Side-chain substitutions in a minibinder against a carbamoyltransferase domain protein

The target was a carbamoyltransferase C-terminal domain-containing protein from Actinomycetes, possibly a single domain of it: MTRGFDTPARTNTSDRSHGLATSRAVGKIAESGLFDEVFVPPAPGDAGTAIGAAATVHLQASPLPLSGIVGACYLGPSFAGHLPDLTRWPQLSELPVPGDPAEFLADQIAQGDIVGLFRGRIEAGPRALGNRSILASPLEPGVVARLNDTVKYREPFRPFAPMVTAERAAEYFTLGQESPYMSMASGVTALAREQIPAVVHANGTARVQTVTKDDNSFVHAVLESFARRTGVPVLINTSLNVKGKPICGPPDMALECLAESGLDALLLEGRWITK

The starting design was a 94-residue minibinder: SRLERLLEELLEVLEDPDDEDFDERVRAANDEVMEEYESIDPSDFSDYIHQLFQLLRKRVDKLLKAKTEEEFDLFRDVAMRVVRKLIRELRSMS

The two are predicted to dock like this:
């Protein structure tokens, strides 16, 4: 239960540089088999220091153990129960979500929509891990160019990172372990090169996020639903922001991001806001 | 389907905003879409598809009532988006 403090035969890495070269080196260590498992904390750079400090203060102020150390990457503020006010953006409309939100979201993504996902607590580190994310189908023609051109405002060829169910990760990625925080670059399989080249860097790697039900049950359900429709348990995941702006913390930032970018829709605390 | 073709025709009209008959052609194409939609048994469509048709009606109405270039561009964009969504939804039904 204090798993972050005592795991035999693991190596703990923290790196203030978040570049591809650093994540590739950690991924190669994991693939080498030199260790049973490589643990990279949810915020391995400067943000990880803040998480550790907060945990230290909690233990000093409370006799209760740190419950929920699993999923520590979702420690930011929550806006559950917030009701969006769309009067500022007449182009945005709320429509009821028919049935299961994960099934509905997966269906819209499978049809080619680029969708913002805003739920629960914001991710503590620099990576979007499904709570303040933009999700898209890696199978959609031209999706990388659309995301880069209309949302991120950067070079159209730059790939986006994948998220995958942990159970099926080995079909597409060679990392050989869970990577819940996108901290490690993984090699890819022949199947991934064939089916999801949109998430593969020129050097044949991807910074993959593996997702279990325990990590994020909603995102896991979306991935499973997408896989039932397409056969592929992989989605593009990038941060819910436009270039030059921070990840959308409060709901109004996410609504503005939807209104002013190439996003097609936003699932905001279970509410479907569409253009 | 006929409804799908009518939606494609509406999309083509919406994509040509410099046509001097734009408002007349949008209204005519939208009326044909709505007439065909209303002729089909409501139980053939999901609730979500029904909501998209209601949204289309609203957005076309706002587009045709636009008073500024900004409103025109805004409502034309979102009208085209809902037409594309409808085309995709109808295709996925077959």
């Amino acid at each position: 239960m204090t798993r972050g403090f005592d795991t035999p035969a693991r190596t703990n890495t923290s790196d203030r540089s978040h570049g591809l070269a650093t994540s590739r080196a950690v991924g190669k260590i994991a693939e080498s088999g030199l260790f049973d498992e490589v643990f990279v904390p949810p915020a391995p750079g400067d943000a990880g220091t803040a998480i550790g400090a907060a945990a230290t203060v909690h233990l000093q102020a409370s006799p209760l153990p740190l419950s929920g150390i699993v999923g520590a990457c979702y420690l930011g503020p929550s806006f559950a129960g917030h009701l969006p006010d769309l009067t500022r953006w007449p182009q945005l409309s709320e429509l009821p979500v028919p049935g299961d939100p994960a099934e509905f979201l997966a269906d819209q993504i499978a049809q080619g929509d680029i969708v913002g996902l805003f739920r629960g607590r914001i991710e503590a580190g620099p990576r979007a891990l499904g709570n303040r994310s933009i999700l898209a189908s890696p199978l959609e023609p031209g999706v990388v160019a659309r995301l880069n051109d209309t949302v991120k405002y950067r070079e159209p060829f730059r790939p986006f990172a994948p998220m995958v169910t942990a159970e099926r990760a080995a079909e597409y990625f060679t990392l050989g372990q869970e990577s819940p925080y996108m901290s490690m670059a993984s090699g890819v399989t022949a199947l991934a090169r064939e089916q999801i080249p949109a998430v593969v860097h020129a050097n044949g790697t991807a910074r993959v996020q593996t997702v279990t039900k325990d990590d994020n049950s909603f995102v896991h359900a979306v991935l499973e639903s997408f896989a039932r429709r397409t056969g592929v348990p992989v989605l593009i995941n990038t941060s819910l922001n436009v270039k030059g702006k921070p990840i959308c913390g409060p709901p109004d930032m996410a609504l503005e991001c939807l209104a002013e970018s190439g996003l097609d829709a936003l699932l905001l605390e279970g509410r479907w806001i569409t253009k | 389907s006929r409804l799908e073709r009518l939606l494609e025709e509406l999309l083509e009209v919406l994509e040509d905003p410099d046509d001097e008959d734009f408002d007349e052609r949008v209204r005519a194409a939208n009326d044909e879409v709505m007439e065909e939609y209303e002729s089909i048994d409501p139980s053939d469509f999901s609730d979500y598809i029904h909501q998209l048709f209601q949204l289309l009606r609203k957005r076309v109405d706002k587009l045709l009532k636009a008073k500024t270039e900004e409103e025109f561009d805004l409502f034309r964009d979102v009208a085209m988006r809902v037409v594309r969504k409808l085309i995709r939804e109808l295709r996925s039904m077959s």

The site combined hydrophobic target residues around Leu95 and Phe104, a loop at Pro90 and Gln91, and polar side chains including Gln111, Asp113, Asp264 and Lys275. The binder faced it with helices 3 and 4. Every structure and binding outcome described here was computed rather than measured. The parent in each comparison was the best design up to that point.

The first design carried Tyr48→Phe/Lys65→Ala in helix 3. Tyr48 had rested against target Leu95, Pro98 and Phe104 and hydrogen-bonded to Trp272, while Lys65 had no lasting contact. The model estimated that the pair boosted binding, and this design became the parent. Phe48 kept the packing without the hydrogen bond, binder Leu55 reached target Leu95, and binder Lys85 bonded to target Gln111 as Arg88 lost its packing there. The hydrophobic patch may not need a hydroxyl, although neither substitution was tested alone.

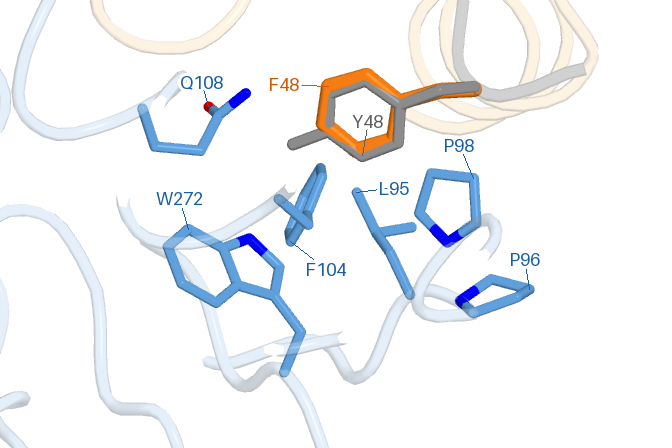
Tyr48→Phe, with the old side chain gray, the new one orange, and target residues including Leu95, Phe104 and Trp272 blue. Dashes in these pictures mark polar contacts in a single prediction; a bond that most other predictions lack is treated as absent in the text.

Val78→Ala shortened a helix 4 residue that lay against target Gln91 and Lys275. With this substitution, predicted binding went down sharply. Ala78 only grazed Gln91, so it was probably too small to fill the space.

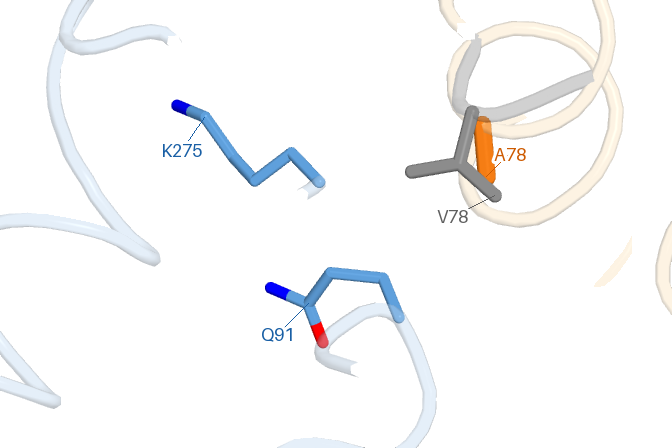
Val78→Ala beside target Gln91 and Lys275.

Gln51→Met/Arg81→Tyr altered both helices. Gln51 had touched target Pro96, while Arg81 had formed a salt bridge with target Asp264 and leaned on Lys275 despite their like charges. The computed effect on binding was strongly unfavorable. The binder could not be placed reliably, leaving no new contacts to interpret.

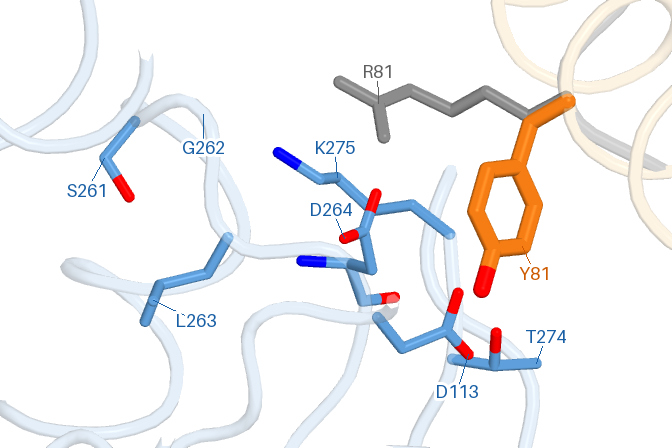
Arg81→Tyr in the double variant, overlaid on the parent's pose near target Asp113, Asp264 and Lys275.

Arg81→Tyr was then made alone, again replacing the partner of target Asp264. This binder fell far short of the parent in predicted binding and also lacked a dependable pose. The tyrosine was therefore sufficient for a large loss, probably because a rigid, neutral ring could not replace the salt bridge.

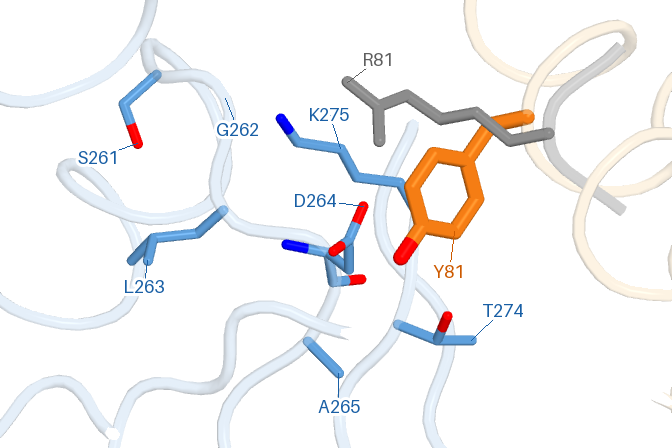
Arg81→Tyr near target Ser261 to Ala265, Thr274 and Lys275.

Asp47→Glu/Lys62→Gln changed helix 3, where Asp47 had no persistent contact and Lys62 only brushed target Pro90. Predicted affinity rose, and both substitutions were carried forward. Gln62 hydrogen-bonded to the Pro90 backbone, as did binder Arg59, and binder Lys58 bonded to target Ser93, although Leu55 lost its contact there. Glu47 stayed free. A better hydrogen-bond network along the loop may explain the gain, which belonged to the pair.

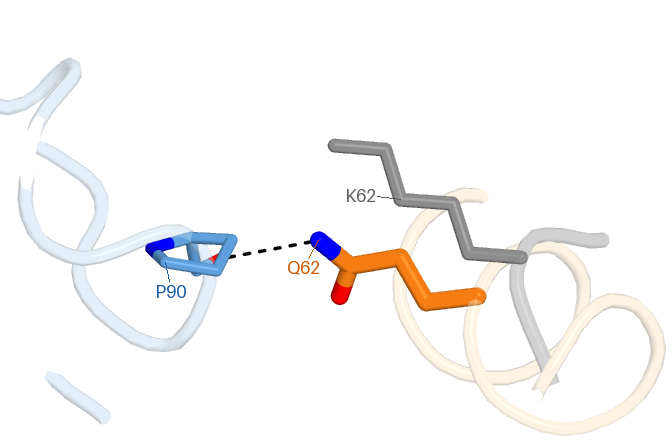
Lys62→Gln beside target Pro90.

Ser46→Asn replaced a binder loop residue with no regular target contact. It seemed to leave modelled affinity intact and was not retained. Asn46 likewise found no partner, consistent with a position outside the interface.

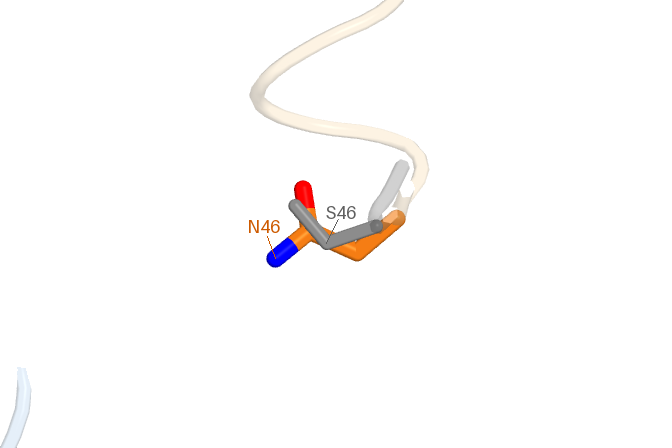
Ser46→Asn, with no target residue near enough to draw.

Arg59→Thr/Lys85→Thr replaced two long, basic side chains. Arg59 in helix 3 had bonded to target Ser93 and the backbone of Pro90 and Gln91, while Lys85 in helix 4 had bonded to target Gln108 and paired with Asp113. The model estimated that binding was greatly diminished, and it found no convincing placement. Threonine was probably too short to reach these partners, but the loss could not be assigned to either position.

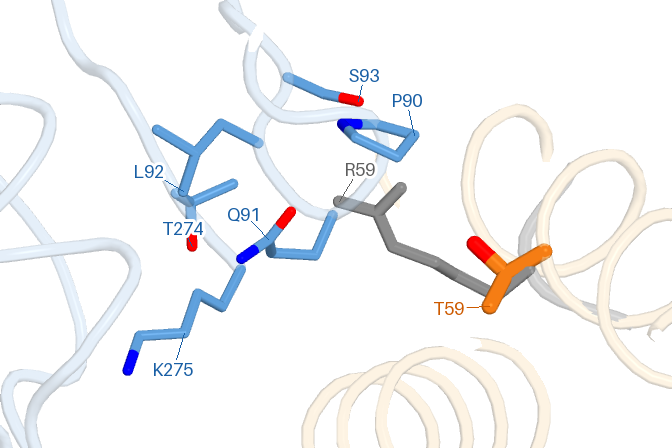
Arg59→Thr, overlaid on the parent's pose near target Pro90 to Ser93, Thr274 and Lys275.

Glu89→Lys reversed a charge in helix 4, where Glu89 had bonded to target Gln111 and sat near the similarly charged Asp107. Predicted binding stayed about level, and the parent was kept. Lys89 formed a salt bridge with Asp107, and binder Arg88 bonded to the Gln111 backbone. These gains may only have offset the glutamate's lost hydrogen bond.

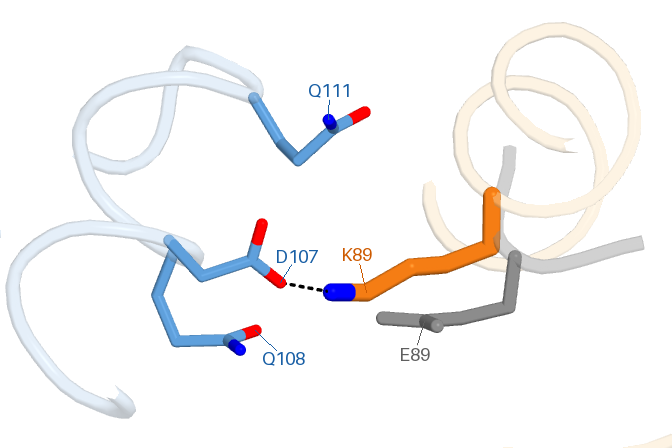
Glu89→Lys near target Asp107, Gln108 and Gln111.

Gln51→Met/Leu55→Phe changed helix 3 residues lying against target Pro96 and Leu95, respectively. The predicted effect was strongly unfavorable. Met51 still touched Pro96, and Phe55 spread across target Ser93, Leu95, Thr274 and Lys275, but binder Arg59 lost its bond to Ser93 and binder Gln62 its bond to Pro90. The larger ring may have displaced the polar network, although methionine could also have contributed.

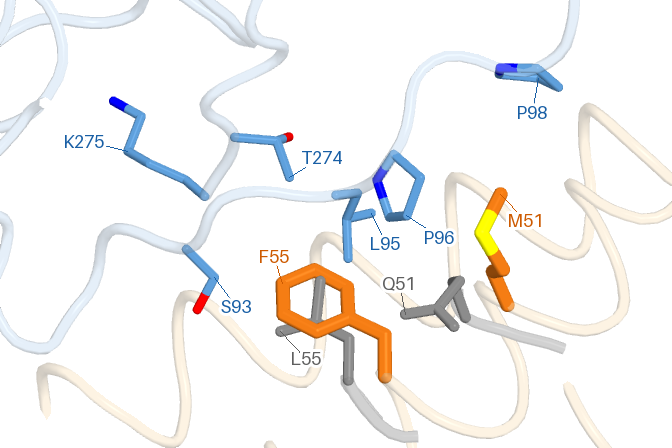
Gln51→Met/Leu55→Phe among target residues including Ser93, Leu95, Pro96 and Lys275.

Gln62→Phe/Glu89→Val put hydrophobic residues where the binder had hydrogen-bonded to the target's Pro90 backbone and Gln111. This design underperformed the parent in modelled binding. Phe62 made no stable contact, Val89 scarcely reached Gln111, and binder Lys58 and Arg59 lost bonds to target Ser93 and Pro90, respectively. Since position 89 had tolerated lysine, position 62 was a plausible but unproven source of the loss.

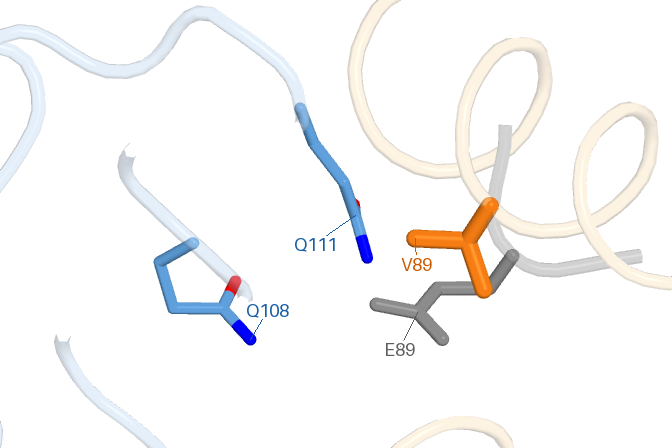
Glu89→Val near target Gln108 and Gln111.

Gln51→Gly removed the helix 3 side chain resting on target Pro96. Predicted affinity went up, making this design the parent. Gly51 itself only skimmed target Leu95, but binder Glu47, Leu52 and Leu55 gained packing against target Pro96, Leu95 and Ser93, respectively. Although glycine usually destabilizes a helix, removing the side chain probably let its neighbors settle closer.

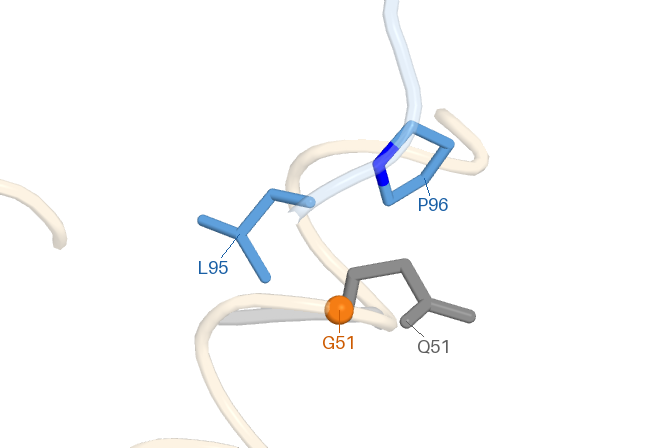
Gln51→Gly beside target Leu95 and Pro96.

Val78→Tyr enlarged the helix 4 residue that now lay against target Lys275. It seemed to diminish computed affinity severely. Tyr78 touched target Gln91 and Lys275, but binder Lys58 lost its bond to Ser93, and binder Arg59 lost its Pro90 bond and Gln91 packing. Together with the alanine result, this suggested a space suited to something near valine's size.

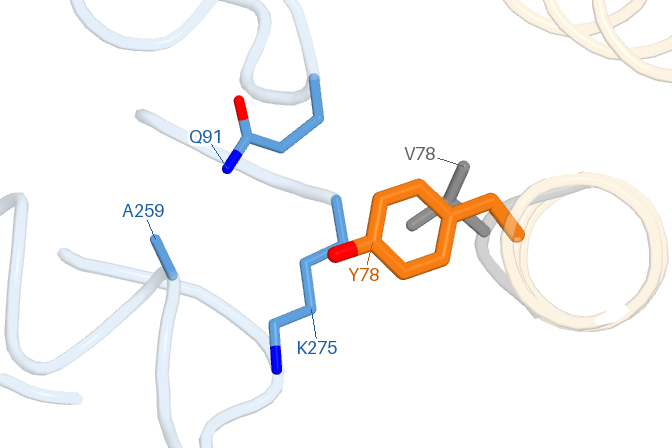
Val78→Tyr near target Gln91, Ala259 and Lys275.

Phe48→Leu/Lys58→Val changed helix 3, where Phe48 had covered target Leu95, Pro98, Phe104 and Gln108, and Lys58 had bonded to target Ser93. The model estimated that the pair weakened binding. Leu48 kept the hydrophobic contacts but missed Gln108, and Val58 had no steady partner. Reduced coverage, the missing hydrogen bond or both could have been responsible.

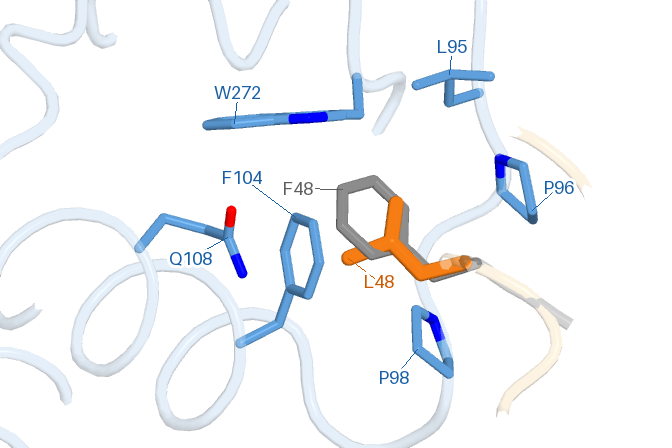
Phe48→Leu among target residues including Leu95, Pro98, Phe104 and Gln108.

Arg81→Gln neutralized the helix 4 residue that paired with target Asp264 and lay along Lys275. With this substitution, predicted binding went down. Gln81 kept the Lys275 packing but lost the salt bridge. As with tyrosine, losing the attraction to Asp264 apparently outweighed any relief from repulsion by Lys275.

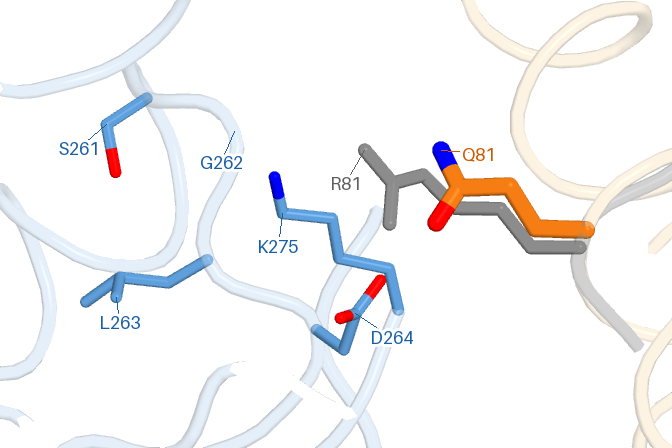
Arg81→Gln near target Ser261 to Asp264 and Lys275.

The best design carried Asp47→Glu/Tyr48→Phe/Gln51→Gly/Lys62→Gln/Lys65→Ala, had a confidently modelled interface, and ranked far above the start in predicted binding: SRLERLLEELLEVLEDPDDEDFDERVRAANDEVMEEYESIDPSDFSEFIHGLFQLLRKRVDQLLAAKTEEEFDLFRDVAMRVVRKLIRELRSMS

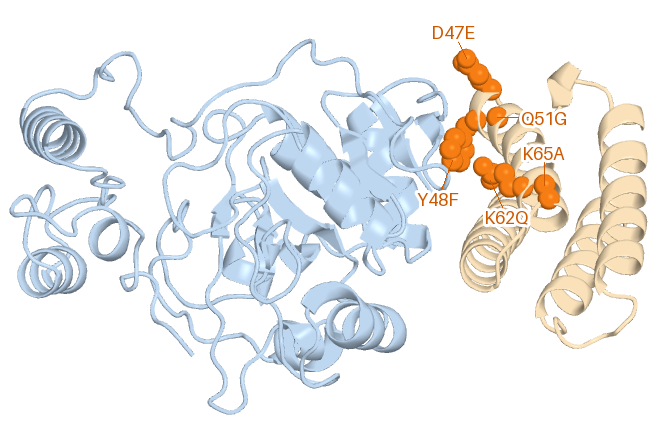
The final complex, with the target pale blue, the binder pale orange and side chains differing from the start as orange spheres.

On binder helix 3, the predictions favored phenylalanine at 48 over the hydrophobic patch, leucines at 52 and 55 against target Leu95, and glycine at 51 to leave room. They also favored hydrogen-bond donors at 58, 59 and 62 facing target Pro90 to Ser93, although that evidence came from paired substitutions. On helix 4, they favored valine at 78 and arginine at 81 opposite target Asp264, with less direct support for lysine at 85 opposite Asp113. Positions 46 and 89 each tolerated a polar replacement. The predictions argued against alanine or tyrosine at 78, neutralizing 81, and any added bulk that cost hydrogen bonds along the target loop.